Q: The target is the NIF system FeS cluster assembly NifU C-terminal domain-containing protein: MTVSETIIEDALETMRPFLKKDGGDVELVSYENKVVTLKLLGACSTCSISHFTMKAGLEETIKNMLPEVLEVLAVE

The starting antibody Fv, numbered sequentially along each chain, is: VH: EVQLVQSGAEVKKPGSSVKVSCKASGGSSTDVSFSWVRQAPGQGLEWMGAIVLIFQVANYAQKFQGRVTITADESTSTAYMELSSLRSEDTAVYYCARFAVDDDKVMYWGQGTLVTVSS VL: NFMLTQPHSVSESPGKTVTISCTRSSGSITSLAVQWYQQRPGSAPTTVIYENSNRASGVPDRFSGSIDSSSNSASLTISGLKTEDEADYYCQSVDLSRLQFIFGGGTKLTVL

Here is the predicted structure of the unmutated complex.
């Protein structure tokens, strides 16, 4: 795991308590070309407003800890 | 049950700004987002933006980027929307809506605030 | 961003069934859930359906929501139509990559 991936994983760990309140979790899929790809996990994989709220928080946390990130994407 | 109460109607001149408040009561969740949605007379609902409360991060519709600012005060469970450089096309009812991640997953709406922009 | 397209208006007689469509322009309707809001004249919107098919508390069971992947659309179906159902109806979803709420244009339901 690269230094950048370790920083991203630390950001995800910071967020996990908030995600787990809704039975959710997150997985780092990849970090390539300064694009972070995440998989949001949990009981409702398609809950649109919950995913908006979670991704907004995840994206803010990741970019604060690794400012060189250009995009944060979520896959199903 | 969550209830949202918005500030009262406002009459504004072109070029000025307006700030509408939205206070939520009855909920205890911390993983909350507030959306602002407006409706011009005879028109549909138009999303303006949202704030995720505990991260204090706002996202805006592209149309309003640069003119709208959405903020929130966690301690009072109150969200605010400020729209600047007002023009007559901004005459609308402005709604807030609240969603809690760890709640019943239902969006709850405020009563609306009429903002009239006229010279 | 994708668009959600609704018919401008629909009408039907009391006691009948009406279906209001909500078609997504790009990407799959199945990727992120659709909400449905009711707005009676002069009133604020209220949630009737959340997460595709769940009724909000107090919403009669004659309201139902569904998804059709082949037409890339969501539908709100109201059976046993009553005059009190006369309202504007909006579908809504999320463009997650751009962090945007997407609303349909709204459908005026008339009960004749």
């Amino acid at each position: 795991m690269t230094v950048s991936e370790t920083i991203i994983e630390d950001a995800l760990e910071t967020m996990r308590p908030f995600l787990k309140k809704d039975g959710g979790d997150v997985e780092l899929v990849s970090y390539e070309n300064k694009v972070v790809t995440l998989k949001l996990l949990g009981a409702c994989s398609t809950c649109s407003i919950s995913h908006f709220t979670m991704k907004a928080g995840l994206e803010e946390t990741i970019k604060n800890m690794l400012p060189e990130v250009l995009e944060v994407l979520a896959v199903e | 049950e969550v209830q949202l109460v918005q500030s009262g109607a406002e009459v504004k001149k072109p070029g000025s700004s307006v700030k509408v408040s939205c206070k939520a009561s009855g909920g205890s969740s911390t993983d909350v987002s507030f959306s602002w949605v407006r409706q011009a007379p005879g028109q549909g609902l138009e999303w303006m933006g949202a704030i995720v409360l505990i991260f204090q991060v706002a996202n805006y519709a592209q149309k309003f980027q640069g003119r709208v600012t959405i903020t929130a005060d966690e301690s009072t469970s109150t969200a605010y929307m400020e729209l600047s450089s007002l023009r007559s096309e901004d005459t609308a009812v402005y709604y807030c809506a609240r969603f809690a991640v760890d709640d019943d997953k239902v969006m709850y709406w405020g009563q609306g605030t009429l903002v009239t922009v006229s010279s | 961003n994708f668009m959600l397209t609704q018919p401008h208006s629909v009408s039907e007689s009391p006691g009948k069934t009406v279906t209001i469509s909500c078609t997504r322009s790009s990407g799959s309707i199945t990727s992120l859930a659709v909400q449905w809001y009711q707005q009676r004249p002069g009133s604020a919107p209220t949630t009737v359906i959340y997460e595709n098919s769940n009724r909000a508390s107090g919403v009669p069971d004659r309201f139902s929501g569904s998804i059709d992947s082949s037409s890339n659309s969501a539908s709100l179906t109201i059976s046993g139509l009553k005059t009190e159902d006369e309202a504007d109806y909006y579908c809504q979803s999320v463009d997650l990559s751009r962090l945007q709420f997407i609303f349909g244009g709204g459908t005026k339901l008339t009960v004749l």

A: All structures and outcomes here are computed predictions, with no experimental confirmation.

Q: Take H: as the heavy chain, L: as the light chain and unprefixed residues as the target's. H:S33 hydrogen-bonds to T53, and L:L32 rests against S48 and H51. Real talk, is H:S33R with L:L32K bad news for binding?

A: Yes, predicted binding suffers. The arginine only grazes S50 and the lysine H51, while the antibody shifts, losing heavy-chain contacts with A56, S50 and D22. One or both long, charged side chains probably fit poorly.

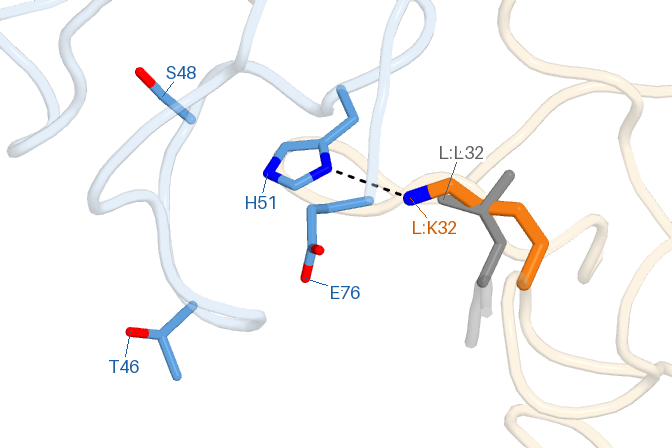
L:L32K is shown near T46, S48, H51 and E76, with the old side chain gray, the new one orange and target residues blue. Each close-up shows one of several predicted models, with close polar atoms joined by dashes; the text goes by what most predictions agree on, which may be fewer bonds.

Q: H:S33L replaces that same serine bonded to T53. Is its effect on affinity enhancing, neutral or detrimental?

A: Enhancing, by prediction, and this mutant becomes the running best. Leucine settles against F52, suggesting that covering this aromatic ring is worth more than the hydrogen bond.

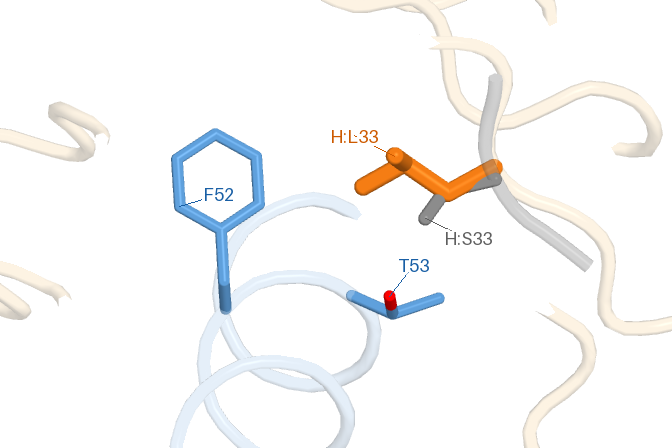
H:S33L is shown with F52 and T53.

Q: H:L33 now touches F52, and L:S97 has a backbone hydrogen bond to K55. Up, down or flat: binding after H:L33V with L:S97T?

A: Flat in the model, so neither is kept. Threonine preserves the backbone bond, while valine only brushes I49 and T53. H:V52 picks up contact with F52, perhaps offsetting losses elsewhere.

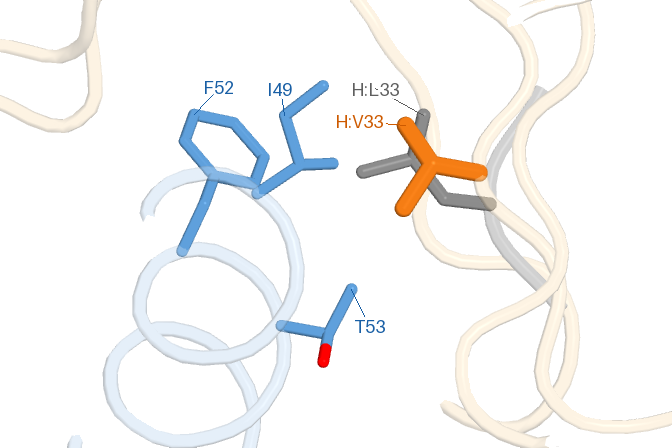
H:L33V is shown with I49, F52 and T53.

Q: L:F101 lies against I49 and F52. Should L:F101Y go into the affinity-maturation round?

A: No, it is predicted to undermine binding. Tyrosine touches the same residues, so the contacts don't explain the drop. Its hydroxyl may be costly to bury in this nonpolar patch.

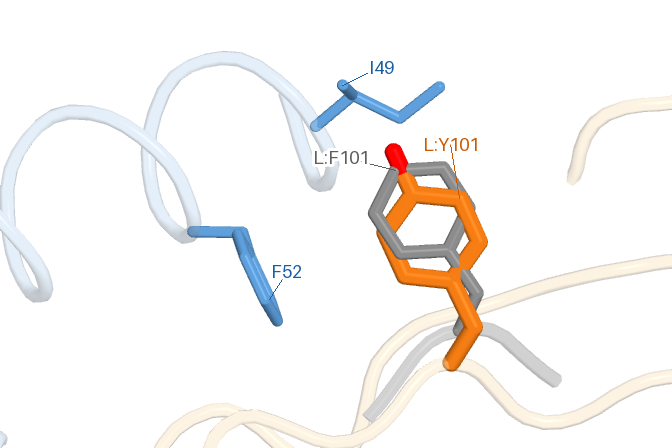
L:F101Y is shown with I49 and F52.

Q: L:S31 hydrogen-bonds to E76, and L:Q100 skims F52. What does L:S31Q with L:Q100V do to affinity?

A: Nothing meaningful; predicted affinity holds steady, and the running best stands. The new glutamine hardly reaches S45 and E76, and valine still only skims F52. Added contacts, H:N59 with F52 and L:L32 with H51, may balance the lost bond.

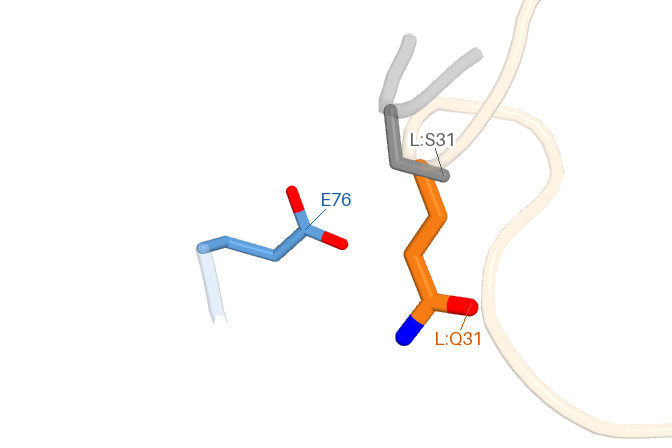
L:S31Q is shown with E76.

Q: Near L:S31 and its bond to E76, L:A33 uses its backbone to hydrogen-bond with T46 and S48. Is L:S31K with L:A33S bad news for binding?

A: No, the prediction is neutral, and neither carries forward. Lysine forms a salt bridge with E76, while serine keeps the backbone bonds and adds hydrogen bonds to T46 and S48. These polar contacts may only repay the cost of displacing water.

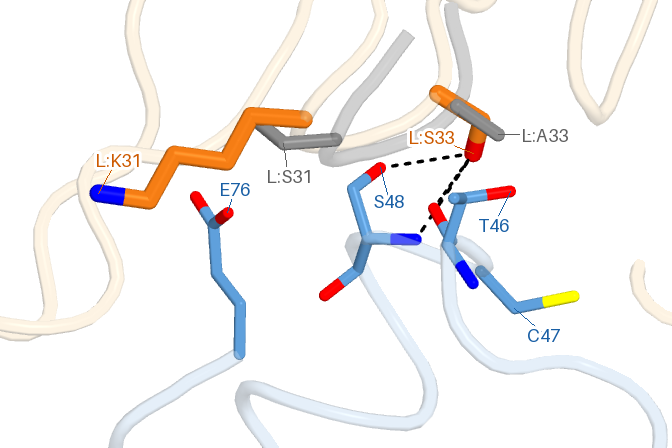
L:A33S and L:S31K are shown with T46, C47, S48 and E76.

Q: L:S97 bonds to K55 through its backbone, and L:F101 meets I49 and F52. How would you classify L:S97K with L:F101Y: enhancing, neutral or detrimental?

A: Detrimental, as modelled. Those contacts survive, and lysine also reaches L73. The tyrosine is the likelier cause, since it is unfavorable alone.

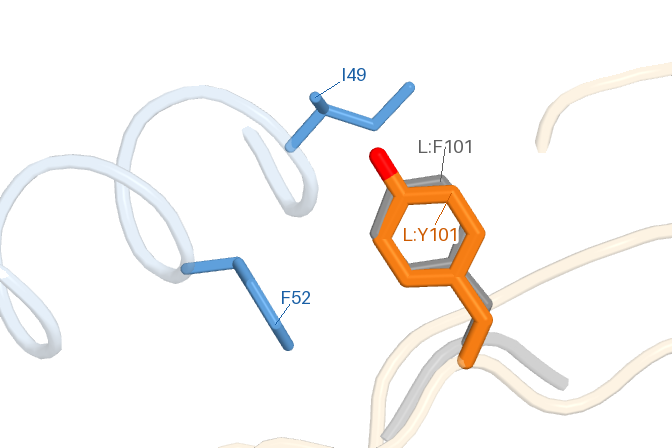
L:F101Y is shown in this paired mutant with I49 and F52.

Q: H:V52 leans on T53, and L:A33 has its backbone bonds to T46 and S48. Is binding up, down or flat after H:V52A with L:A33I?

A: Down, the model says. Alanine scarcely reaches T53. Isoleucine presses on S48 and keeps that backbone bond, but the T46 bond disappears, as do the contacts of L:L32 and L:Q35 with S48. Crowding here, lost packing at T53, or both could be responsible.

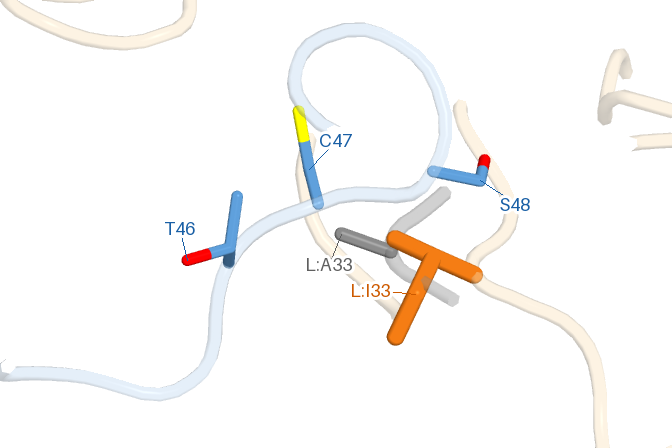
L:A33I is shown with T46, C47 and S48.

Q: L:L99 nestles against F52, K55 and A56, and L:F101 against I49 and F52. Do L:L99I and L:F101L together belong in the maturation round?

A: No, they seem to weaken predicted binding. Isoleucine retains its position's partners, but the leucine at L:101 loses I49. The missing ring may leave a gap, although neither swap is tested alone.

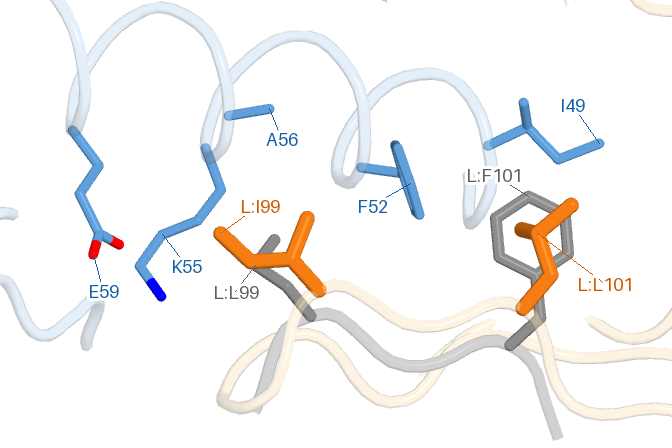
L:L99I and L:F101L are shown with I49, F52, K55, A56 and E59.

Q: H:V101 contacts D22 and T53. L:L96 touches H51 and K55, with a backbone bond to the latter. What does H:V101P with L:L96W do to affinity?

A: It lowers predicted affinity. Tryptophan spreads across L40, C47, H51, K55 and A74 but loses the backbone bond, and proline merely grazes S50. The salt bridge from H:K105 to D22 breaks, and H:D102 approaches D22, negative against negative. Disturbed loops plausibly outweigh the broader packing.

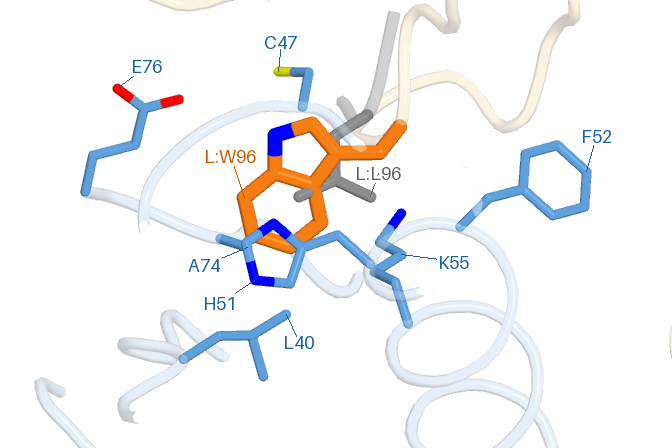
L:L96W is shown with L40, C47, H51, K55 and A74.

Q: H:S28 has no stable contact with the target. Real talk, is H:S28T bad news?

A: No, it's neutral news for predicted binding, and the running best is unchanged. Threonine makes no lasting contact either, which probably explains it.

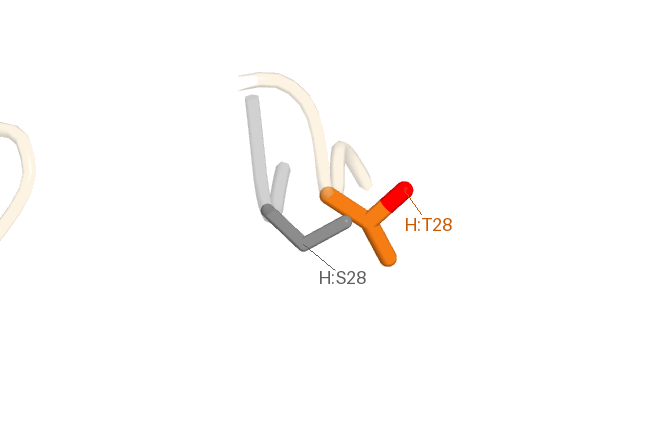
H:S28T is shown with no target residue close enough to draw.

Q: H:L53 also lacks a steady contact, while L:L96 touches H51 and K55. Is H:L53P with L:L96Q enhancing, neutral or detrimental?

A: Enhancing, in the prediction, and both join H:S33L in the running best. Glutamine keeps the backbone bond to K55 and adds hydrogen bonds to H51 and the backbone of A74, though L:S97 loses its bond to K55. An amide can both donate and accept hydrogen bonds, which may suit this spot. Proline makes no steady contact but could stiffen its loop, so the credit can't be assigned.

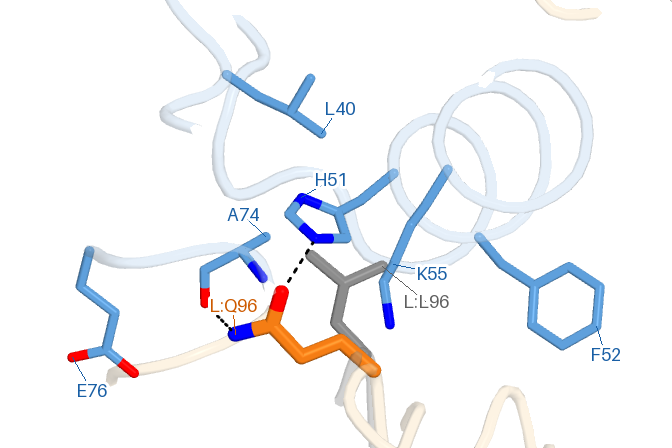
L:L96Q is shown with surrounding residues including H51, K55 and A74.

Q: L:S97 now only brushes K55, and H:S28 still has no steady partner. Up, down or flat after H:S28T with L:S97N?

A: Predicted binding goes up, making this the running best. Asparagine restores the backbone bond to K55, lies against L73 and hydrogen-bonds to the backbone of A74. It probably drives the gain, since the threonine remains unengaged and is neutral alone in the earlier mutant.

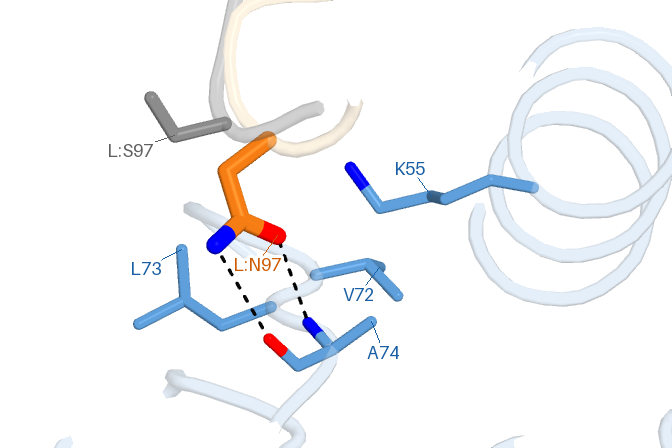
L:S97N is shown with K55, V72, L73 and A74.

Q: L:S31 still hydrogen-bonds to E76. Should L:S31K alone go into the maturation round?

A: It's optional; predicted binding seems unaffected, so serine stays. Lysine lies against E76 without a salt bridge this time, suggesting little reward for a positive charge here.

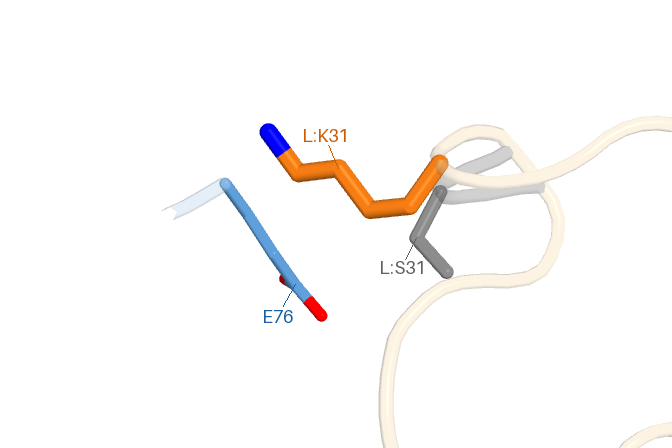
L:S31K is shown with E76.

Q: H:K105 forms a salt bridge with D22, and L:N97 engages K55, L73 and A74. What does H:K105H with L:N97W do to affinity?

A: It is expected to lower it. Histidine hydrogen-bonds to D22 and touches C47, but the salt bridge is gone. Tryptophan keeps only the L73 contact, giving up the hydrogen bonds. Either loss could account for the drop.

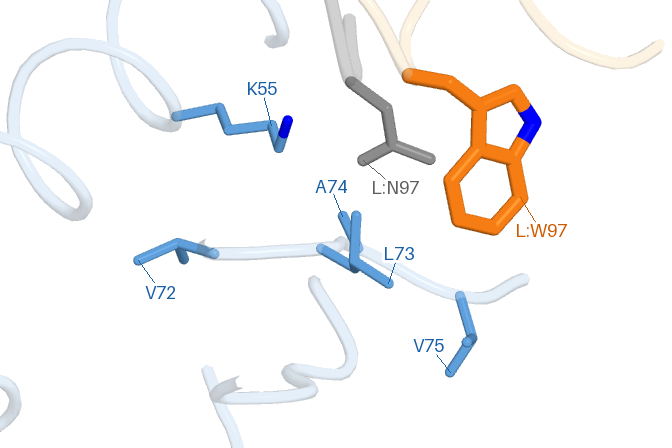
L:N97W is shown with K55, V72, L73, A74 and V75.

Q: Which design is best overall?

A: The one carrying H:S28T, H:S33L, H:L53P, L:L96Q and L:S97N. It is predicted to bind far better than the start, with a confidently modelled interface.

Its sequence is: VH: EVQLVQSGAEVKKPGSSVKVSCKASGGTSTDVLFSWVRQAPGQGLEWMGAIVPIFQVANYAQKFQGRVTITADESTSTAYMELSSLRSEDTAVYYCARFAVDDDKVMYWGQGTLVTVSS VL: NFMLTQPHSVSESPGKTVTISCTRSSGSITSLAVQWYQQRPGSAPTTVIYENSNRASGVPDRFSGSIDSSSNSASLTISGLKTEDEADYYCQSVDQNRLQFIFGGGTKLTVL

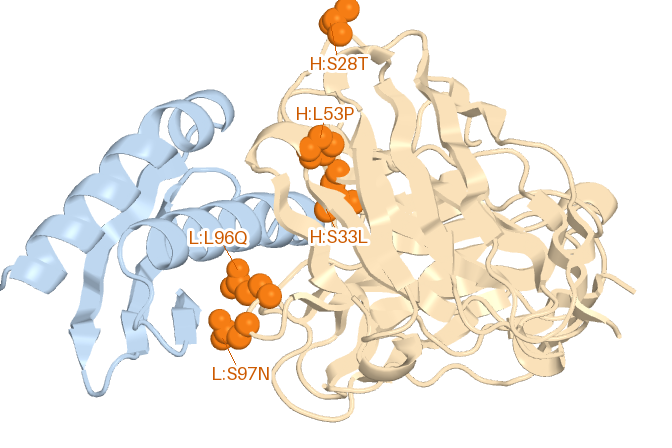
The whole final complex is shown with the target pale blue, the binder pale orange and side chains that differ from the start as orange spheres.

Q: What does this target want from a binder?

A: The predictions favor nonpolar cover for I49 and F52. H:L33, H:W47, H:A50, L:V94 and L:L99 surround F52, H:F99 meets I49, and L:F101 spans both. Nearby, H:I54 and H:F55 cover F18, while H:V52 and H:V101 rest on T53.

Around that core, they favor well-placed polar groups: amides at L:96 and L:97 facing H51, K55 and A74, and a small residue at L:33 whose backbone can pair with T46 and S48. The best model also has salt bridges from H:K105 to D22 and from H:D31 to K21. L:31 appears tolerant.

They argue most directly against tyrosine at L:101. Paired swaps also suggest avoiding positive charge at H:33 and L:32, bulk at L:33, smaller side chains at H:52 and L:101, proline at H:101, and tryptophan at L:96 or L:97, though each shares the blame with its partner.